Interviewer: The target is a DUF2188 domain-containing protein from Actinomycetota.

Target sequence: MTAAPNRYVVDVRRDGGWVVAIVDPSGRDASLRACRDETEALTYASTVRQHIFWLSEEKLREYYRLPEPGREA

Starting nanobody, numbered sequentially like the target: QVQLVESGGGLVQPGGSLRLSCAASGFTYPIEFMAWFRQAPGKEREGVSWLKVSNGATTYVDSVKDRFTISRHNANNTVYLQMNMLKPEDTAIYYCAALELIILSGSIRNKKYWGQGTQVTVSS

Backbone model:
């Protein structure tokens, strides 16, 4: 089994408001969370990045209730 | 351009010590975390320790607690792993990892980087 760690990405977006996206390896938004302000968004995103760093993809999906990654072209 | 270069691996007897170094260069954006992972033959790569750059907080996998210490020199973006009381089960390729925060107008994303690894062998 390839030893590559978790390939998920967290994207903090400012698009009319603060949104944190958890992006799966296929490039799809697996989770979107609207946040009240910059502090909430950055704090949540930092927490998710710690989990991405430490957890396997499977454990991350379980923890955050994420769907299986989409089919990739 | 971005480089993570590990050094300090080698062959050591059980009970011995090694100090691994990881020199990071070429980053345009802040590094949020630096970490050590390891991969033993036939096994998945596992996290060993990580360090949050902003506040120095550290975490260790239970099997290395009180034997390994992660540390960082602020001035040169070098992270270390001091490994004491080494056991045969610590035998692995040790990889340095860093997480860069890509800060753009309207977006902040993470990007993870890996070094090429340094071999640690603990054998009689």
């Amino acid at each position: 089994m390839t030893a590559a760690p978790n390939r998920y990405v967290v994207d903090v977006r400012r698009d009319g408001g603060w949104v944190v996206a958890i992006v799966d390896p296929s490039g799809r938004d697996a989770s979107l969370r609207a946040c009240r302000d910059e502090t909430e968004a950055l704090t949540y995103a930092s927490t998710v990045r710690q989990h991405i760093f430490w957890l396997s993809e499977e454990k991350l999906r379980e923890y955050y209730r994420l769907p299986e990654p989409g089919r990739e072209a | 351009q971005v480089q993570l270069v590990e050094s300090g691996g080698g062959l050591v007897q059980p009970g011995g010590s090694l100090r691994l170094s990881c020199a990071a260069s070429g980053f345009t954006y802040p590094i949020e975390f630096m970490a050590w992972f390891r991969q033993a033959p036939g096994k998945e790569r596992e996290g060993v320790s990580w360090l949050k750059v902003s506040n120095g907080a550290t975490t260790y996998v239970d099997s290395v607690k009180d034997r390994f210490t992660i540390s960082r020199h602020n001035a040169n973006n070098t992270v270390y792993l001091q490994m004491n009381m080494l056991k045969p089960e610590d035998t692995a390729i040790y990889y340095c990892a860093a997480l860069e925060l890509i800060i753009l107008s309207g977006s902040i994303r993470n990007k993870k980087y890996w070094g090429q690894g340094t071999q640690v062998t603990v054998s009689s």

Designer: All structures and outcomes here are computed rather than measured, with each effect inferred by comparing predicted interfaces.

Interviewer: What does Arg109Tyr do in the binder's CDR3?

Designer: It is predicted to bind far worse, so the starting design remains the template. Arg109 forms a salt bridge with the target's Asp11 and rests against its Val9, though it also sits near the like charge of the target's Arg13. With tyrosine, no reliable complex emerges. The lost charge pairing is a likely cause.

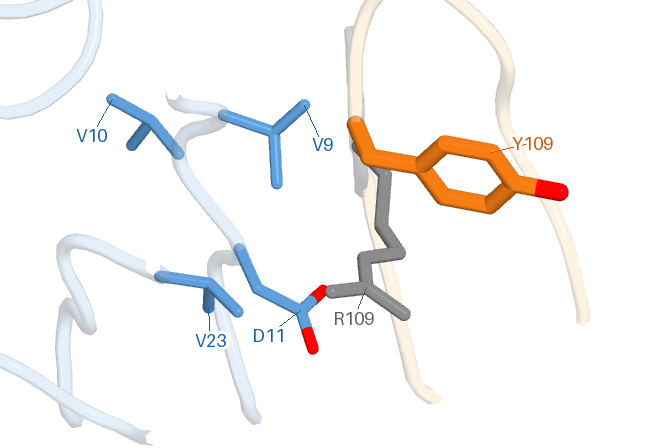
Arg109Tyr near target Val9 and Asp11, with the old side chain gray, the new one orange and target residues blue. Throughout, dashed lines are the polar contacts of just the one model drawn; the discussion ignores those that don't recur across predictions.

Interviewer: How about Trp50Gln + Lys52Arg + Gly106Asn + Asn110Pro?

Designer: Predicted binding is essentially unchanged, and the template stays. In CDR2, the new glutamine still touches the target's Gln50 and Trp54, while Arg52 keeps a hydrogen bond to target Ser46 and adds one to target Gln50. CDR3 loses its hydrogen bonds to target Val10, Asp11, Val12 and Arg14. Proline has no backbone NH to donate, which may contribute. The contacts don't explain why these losses cost so little.

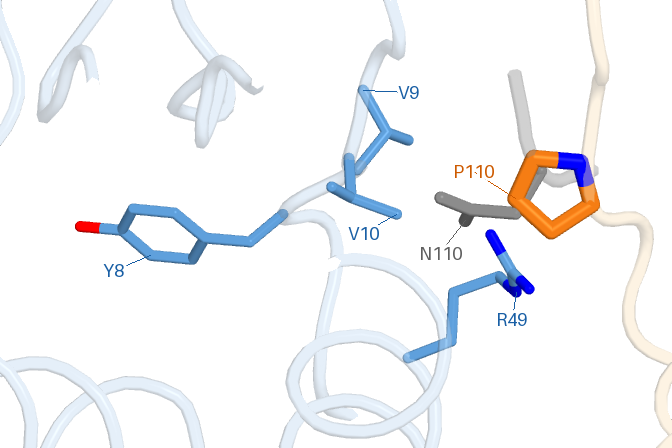
Asn110Pro near target Val9, Val10 and Arg49.

Interviewer: And Lys52Val + Leu101Glu + Gly106Asn + Ile108Met?

Designer: This candidate ranks much lower. In the template, Lys52 bonds to the target's Ser46, Leu101 leans on its Arg49, and Gly106 and Ile108 pair with its backbone at Arg14 and Val12. The candidate has no dependable placement, so I can't single out a mutation.

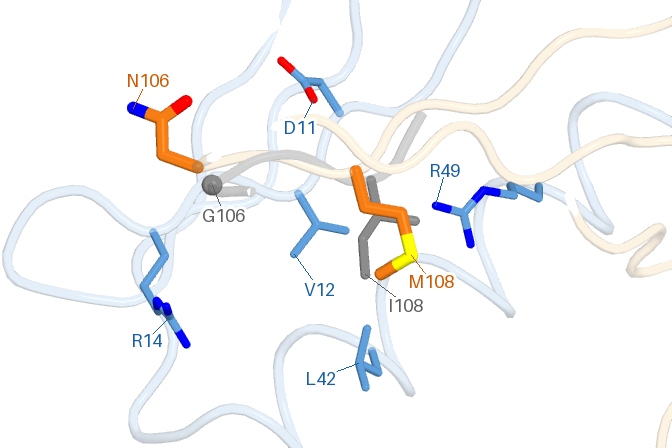
Ile108Met and Gly106Asn near target Asp11, Val12 and Arg14.

Interviewer: What comes of Ser105Thr + Gly106Tyr + Asn110Ser + Lys112Tyr, all in CDR3?

Designer: Predicted binding is improved, and this becomes the template. The binder shifts, and Thr105 and Leu104 gain backbone hydrogen bonds to the target's Arg14. Tyr106 keeps glycine's backbone pairing there and adds contact with target Asp15. Ser110 pairs backbone to backbone with target Val10, and Tyr112 takes over lysine's contact with target Phe53. Some helix contacts go, including Lys52's bond to target Ser46. A fuller grip on the target's strand and following loop may explain the gain, though the credit belongs to the set.

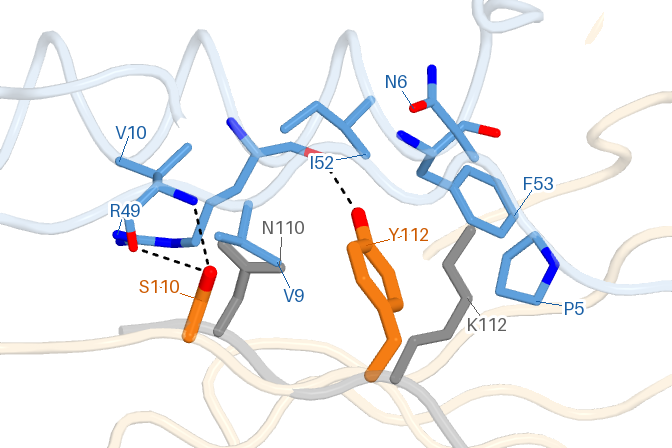
Asn110Ser and Lys112Tyr near target Val10, Arg49 and Phe53.

Interviewer: What about Ser107Asp on that template?

Designer: It is predicted to be very harmful. Ser107 only grazes the target from Asp11 to Arg14, but aspartate puts a negative charge beside that Asp11. Leu104 and Thr105 lose their bonds to target Arg14, and Tyr106 leaves target Asp15. Repulsion probably disturbs this stretch of CDR3.

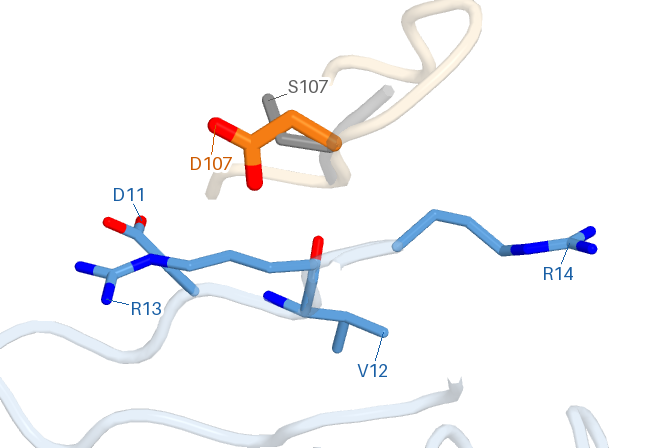
Ser107Asp near target Asp11, Val12, Arg13 and Arg14.

Interviewer: How does Glu32Pro fare in CDR1?

Designer: It ranks far lower. Glu32 makes a salt bridge with Arg49 and a hydrogen bond with Ser46 on the target's helix. Proline offers neither, and the neighboring Phe33 loses touch with target Phe53. Both the missing charge and the constrained backbone could matter.

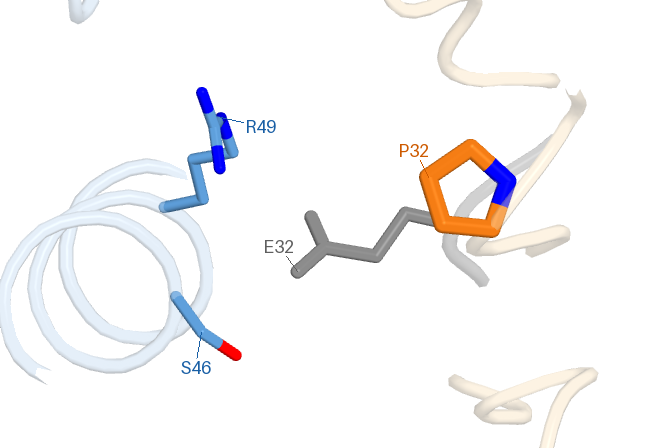
Glu32Pro near target Ser46 and Arg49.

Interviewer: Suppose we take Trp50Ala + Leu101Pro + Ile103Val + Ser107Val.

Designer: Predicted binding is sharply reduced, with no trustworthy arrangement of the two proteins. The template's Trp50 covers the target's Gln50, Phe53 and Trp54, and Leu101 meets its Arg49, while Ile103 and Ser107 make only glancing contact. Alanine removes a broad surface and proline could distort CDR3, but their effects can't be separated.

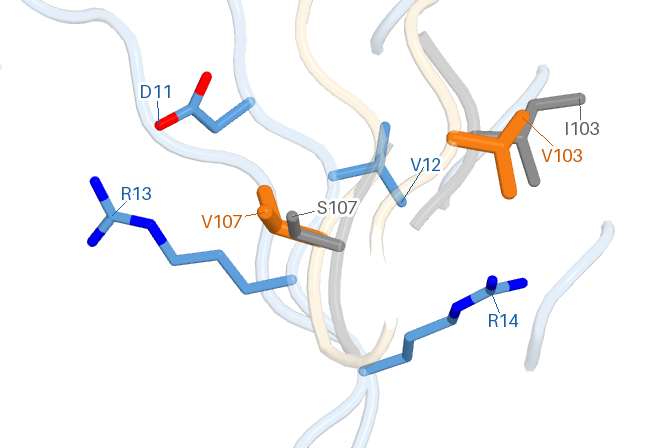
Ser107Val and Ile103Val near target Asp11, Val12, Arg13 and Arg14.

Interviewer: And Glu32Gln + Tyr106Asn + Ser110Tyr + Tyr112Met?

Designer: The combination is predicted to bind much worse. Neutral Gln32 loses the target's Arg49 and Ser46, and Asn106 keeps the backbone pairing but gives up target Asp15. Tyr110 still pairs with target Val10, and Met112 still reaches target Phe53. The binder shifts, losing several helix contacts. This fits a need for charge at position 32 without isolating it.

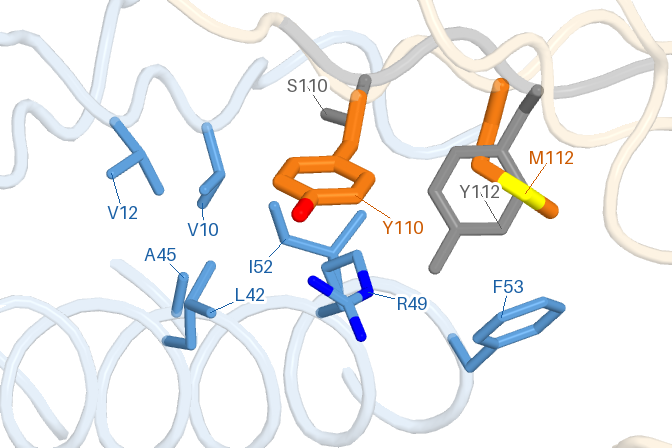
Ser110Tyr and Tyr112Met near target Val10, Arg49 and Phe53.

Interviewer: Where does Phe33Met + Tyr106Ile + Ile108Val + Tyr112Phe land?

Designer: Far lower than the template, and its position on the target is uncertain. Phe33 and Tyr112 both touch the target's Phe53, Tyr106 meets its Asp15, and Ile108 lies against its Val12 and Arg14. The replacements are all hydrophobic, so shape or the lost hydroxyls may matter, but no single cause stands out.

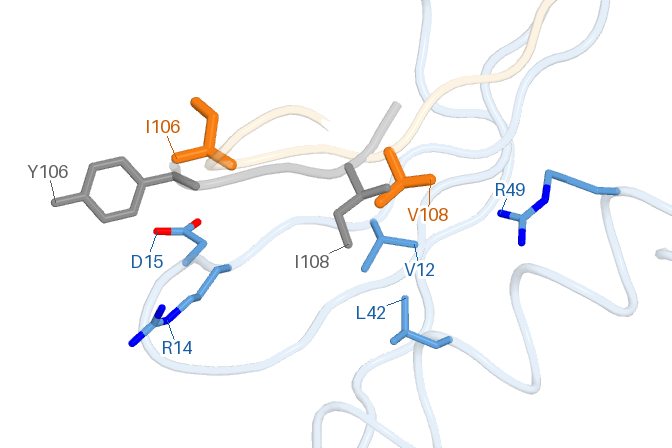
Ile108Val and Tyr106Ile near target Val12, Arg14 and Asp15.

Interviewer: What happens with Thr105Asp?

Designer: Predicted binding is greatly reduced. Thr105 has a backbone hydrogen bond to the target's Arg14, and aspartate makes no lasting contact, despite that nearby positive charge. Leu104 and Ile108 also lose target Arg14, and Tyr106 loses target Asp15. Aspartate may favor a different loop shape or be repelled by that Asp15.

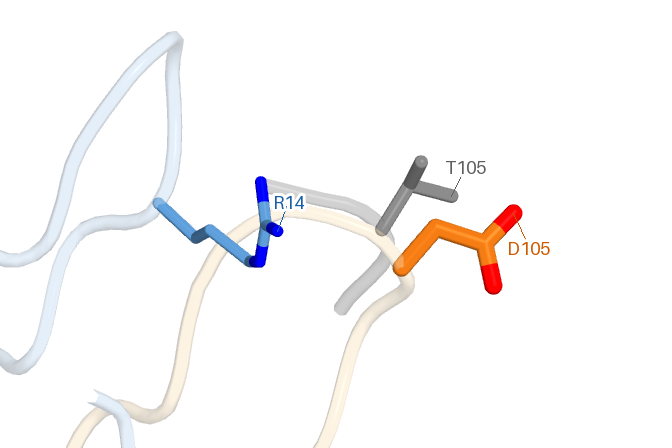
Thr105Asp near target Arg14.

Interviewer: Does Ala35Val in CDR1 make a difference?

Designer: Yes, it is predicted to be strongly harmful. Both side chains touch the target's Phe53, but with valine the binder's Phe33 loses that ring, Thr59 loses target Trp54, and framework Arg45 loses target Pro5. New contacts with target Ala3 and Arg13 don't compensate. The space beside the ring appears too tight for a branched side chain.

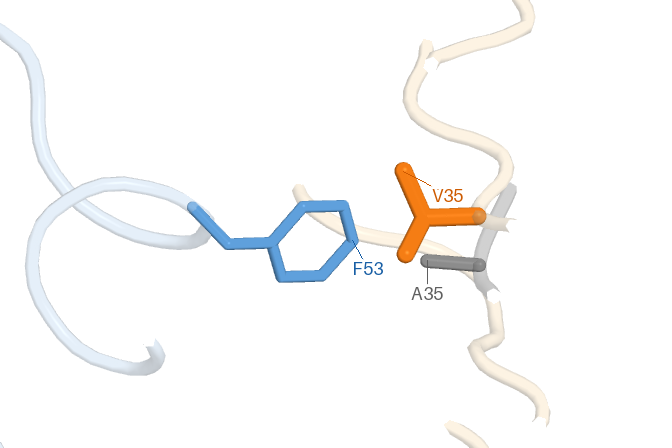
Ala35Val near target Phe53.

Interviewer: And Phe33Tyr, close by?

Designer: It ranks higher and becomes the template. Tyrosine keeps the contact with the target's Phe53 and also reaches its Gln50, while the binder's Ala97 and Leu99 close in on that Phe53. Glu32's bond to target Ser46 and Thr59's contact with target Trp54 are among the losses. The added hydroxyl makes no evident hydrogen bond, so a snugger fit around the ring is my inference.

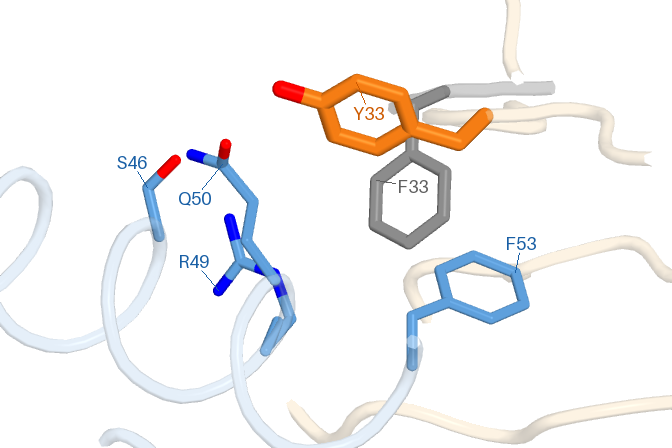
Phe33Tyr near target Ser46, Arg49, Gln50 and Phe53.

Interviewer: What about Tyr29Gly + Lys52Asn, in CDR1 and CDR2?

Designer: The pair is predicted to bind better, and both mutations join the template. Neither position has a persistent target contact before or after. Thr59 regains the target's Trp54, while Tyr33 leaves its Gln50, and Phe37 and Ala97 leave its Phe53. These contacts don't account for the gain, which may come indirectly from loop shape.

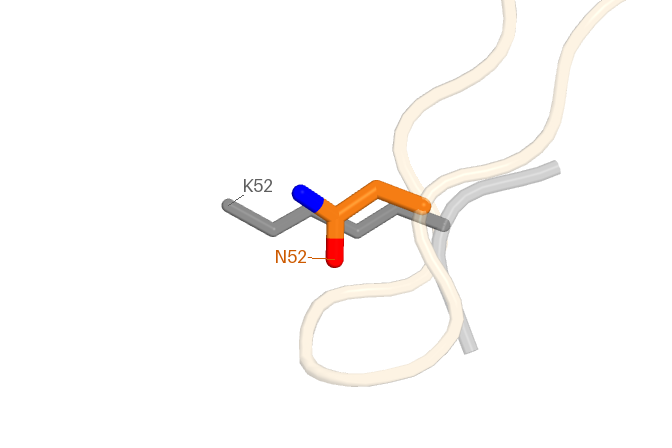
Lys52Asn, with no target residue close enough to be drawn.

Interviewer: How does Thr59Ala do in CDR2?

Designer: It ranks much lower. Thr59 rests against the target's Trp54, which alanine doesn't reach, and the binder's Trp50 loses target Phe53. Phe37 and Ala97 regain that ring and Glu32 regains target Ser46, without making up the difference. Threonine may help seat CDR2, although an earlier candidate improves while losing the same Trp54 contact.

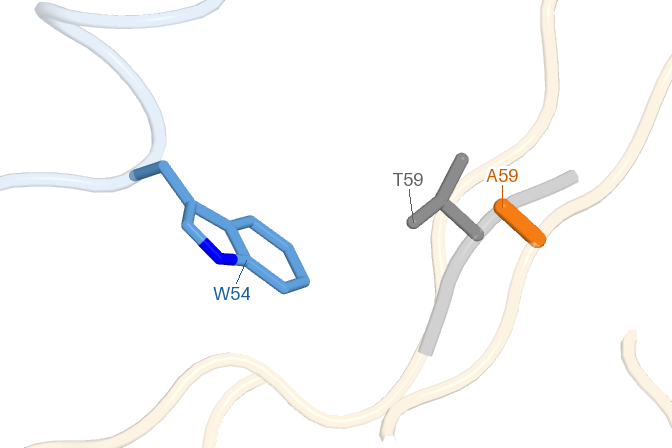
Thr59Ala near target Trp54.

Interviewer: What is the effect of Tyr106Val?

Designer: Predicted binding is heavily reduced. Valine keeps the backbone pairing with the target's Arg14 but loses the side-chain contact with its Asp15. Small gains at target Phe53 and Arg49 don't offset this. Tyrosine's reach seems valuable in this template, and valine's branching may also suit the loop poorly.

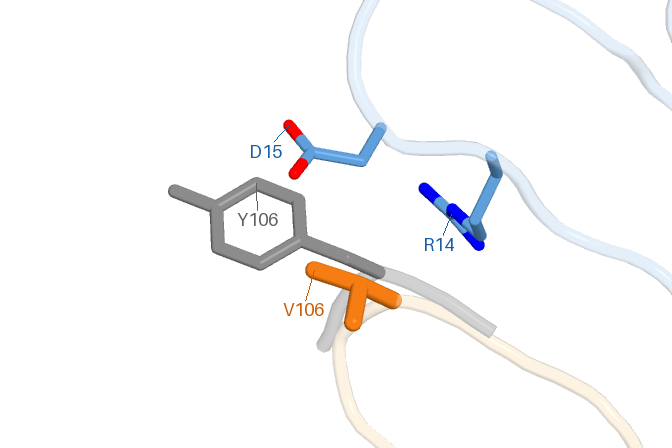
Tyr106Val near target Arg14 and Asp15.

Interviewer: And Ile103Leu + Thr105Ser + Tyr106Gly + Ser110Val?

Designer: This candidate is predicted to bind far worse, and no convincing complex forms. Thr105 and Tyr106, which hold the target's Arg14 and Asp15, revert to their starting residues. Ile103 only brushes target Arg14, as Ser110 now does target Val10 and Arg49. Losing tyrosine is a plausible contributor, but the other mutations could matter too.

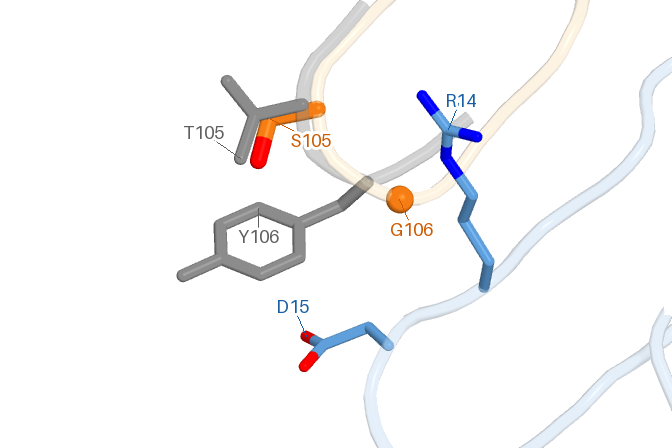
Tyr106Gly and Thr105Ser near target Arg14 and Asp15, with the variant laid onto the template's pose.

Interviewer: What does Thr105Arg do?

Designer: It is predicted to be harmless, ranking about level, so threonine stays. Arginine keeps the hydrogen bond to the target's Arg14. Because that bond uses the binder's backbone, the side chain seems to have some freedom, though not enough for aspartate.

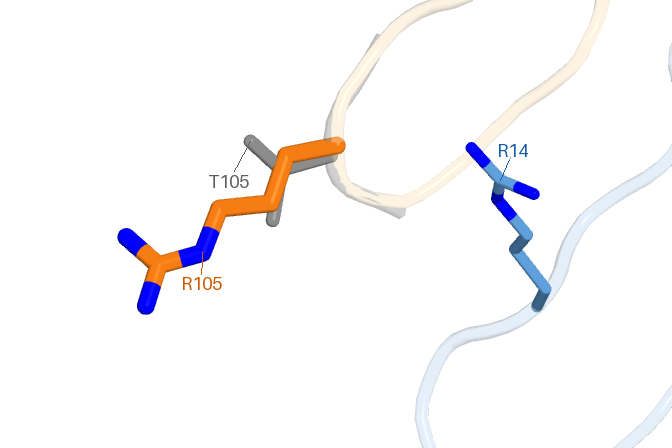
Thr105Arg near target Arg14.

Interviewer: Which design is best overall?

Designer: The template carrying Tyr29Gly + Phe33Tyr + Lys52Asn + Ser105Thr + Gly106Tyr + Asn110Ser + Lys112Tyr. It ranks far higher than the start, and its predicted interface is confident.

Its sequence is: QVQLVESGGGLVQPGGSLRLSCAASGFTGPIEYMAWFRQAPGKEREGVSWLNVSNGATTYVDSVKDRFTISRHNANNTVYLQMNMLKPEDTAIYYCAALELIILTYSIRSKYYWGQGTQVTVSS

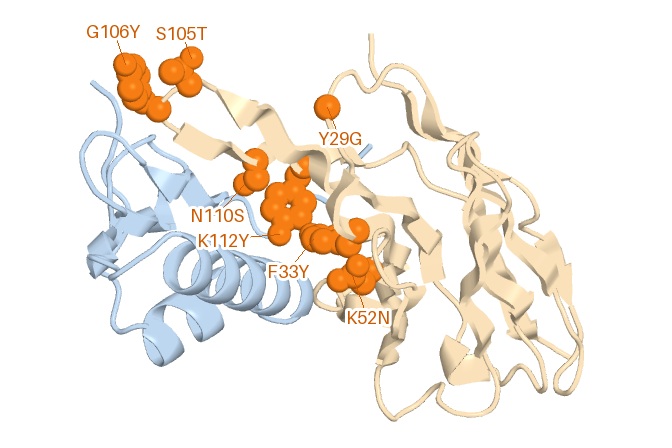
The whole final complex, with the target pale blue, the binder pale orange and side chains that differ from the start as orange spheres.

Interviewer: So what does this target want from a binder?

Designer: The predictions favor a grip on two surfaces. Along the target's strand and loop, from Asp11 to Asp15, CDR3 supplies backbone hydrogen bonds through positions 104, 105, 106 and 108. It also wants a positive Arg109 opposite target Asp11 and a long aromatic Tyr106 against target Asp15.

On the target's helix, they favor a negative Glu32 opposite Arg49, and Tyr33 and a small Ala35 around Phe53. The binder's Trp50 and Thr59 cover target Trp54, although glutamine at 50 is tolerated in one combination. Framework residues add contacts with the target's N-terminus, but no candidate mutates them.

The predictions argue against aspartate at binder positions 105 and 107, removing the charge at 32 or 109, crowding position 35, and trimming Thr59 or Tyr106.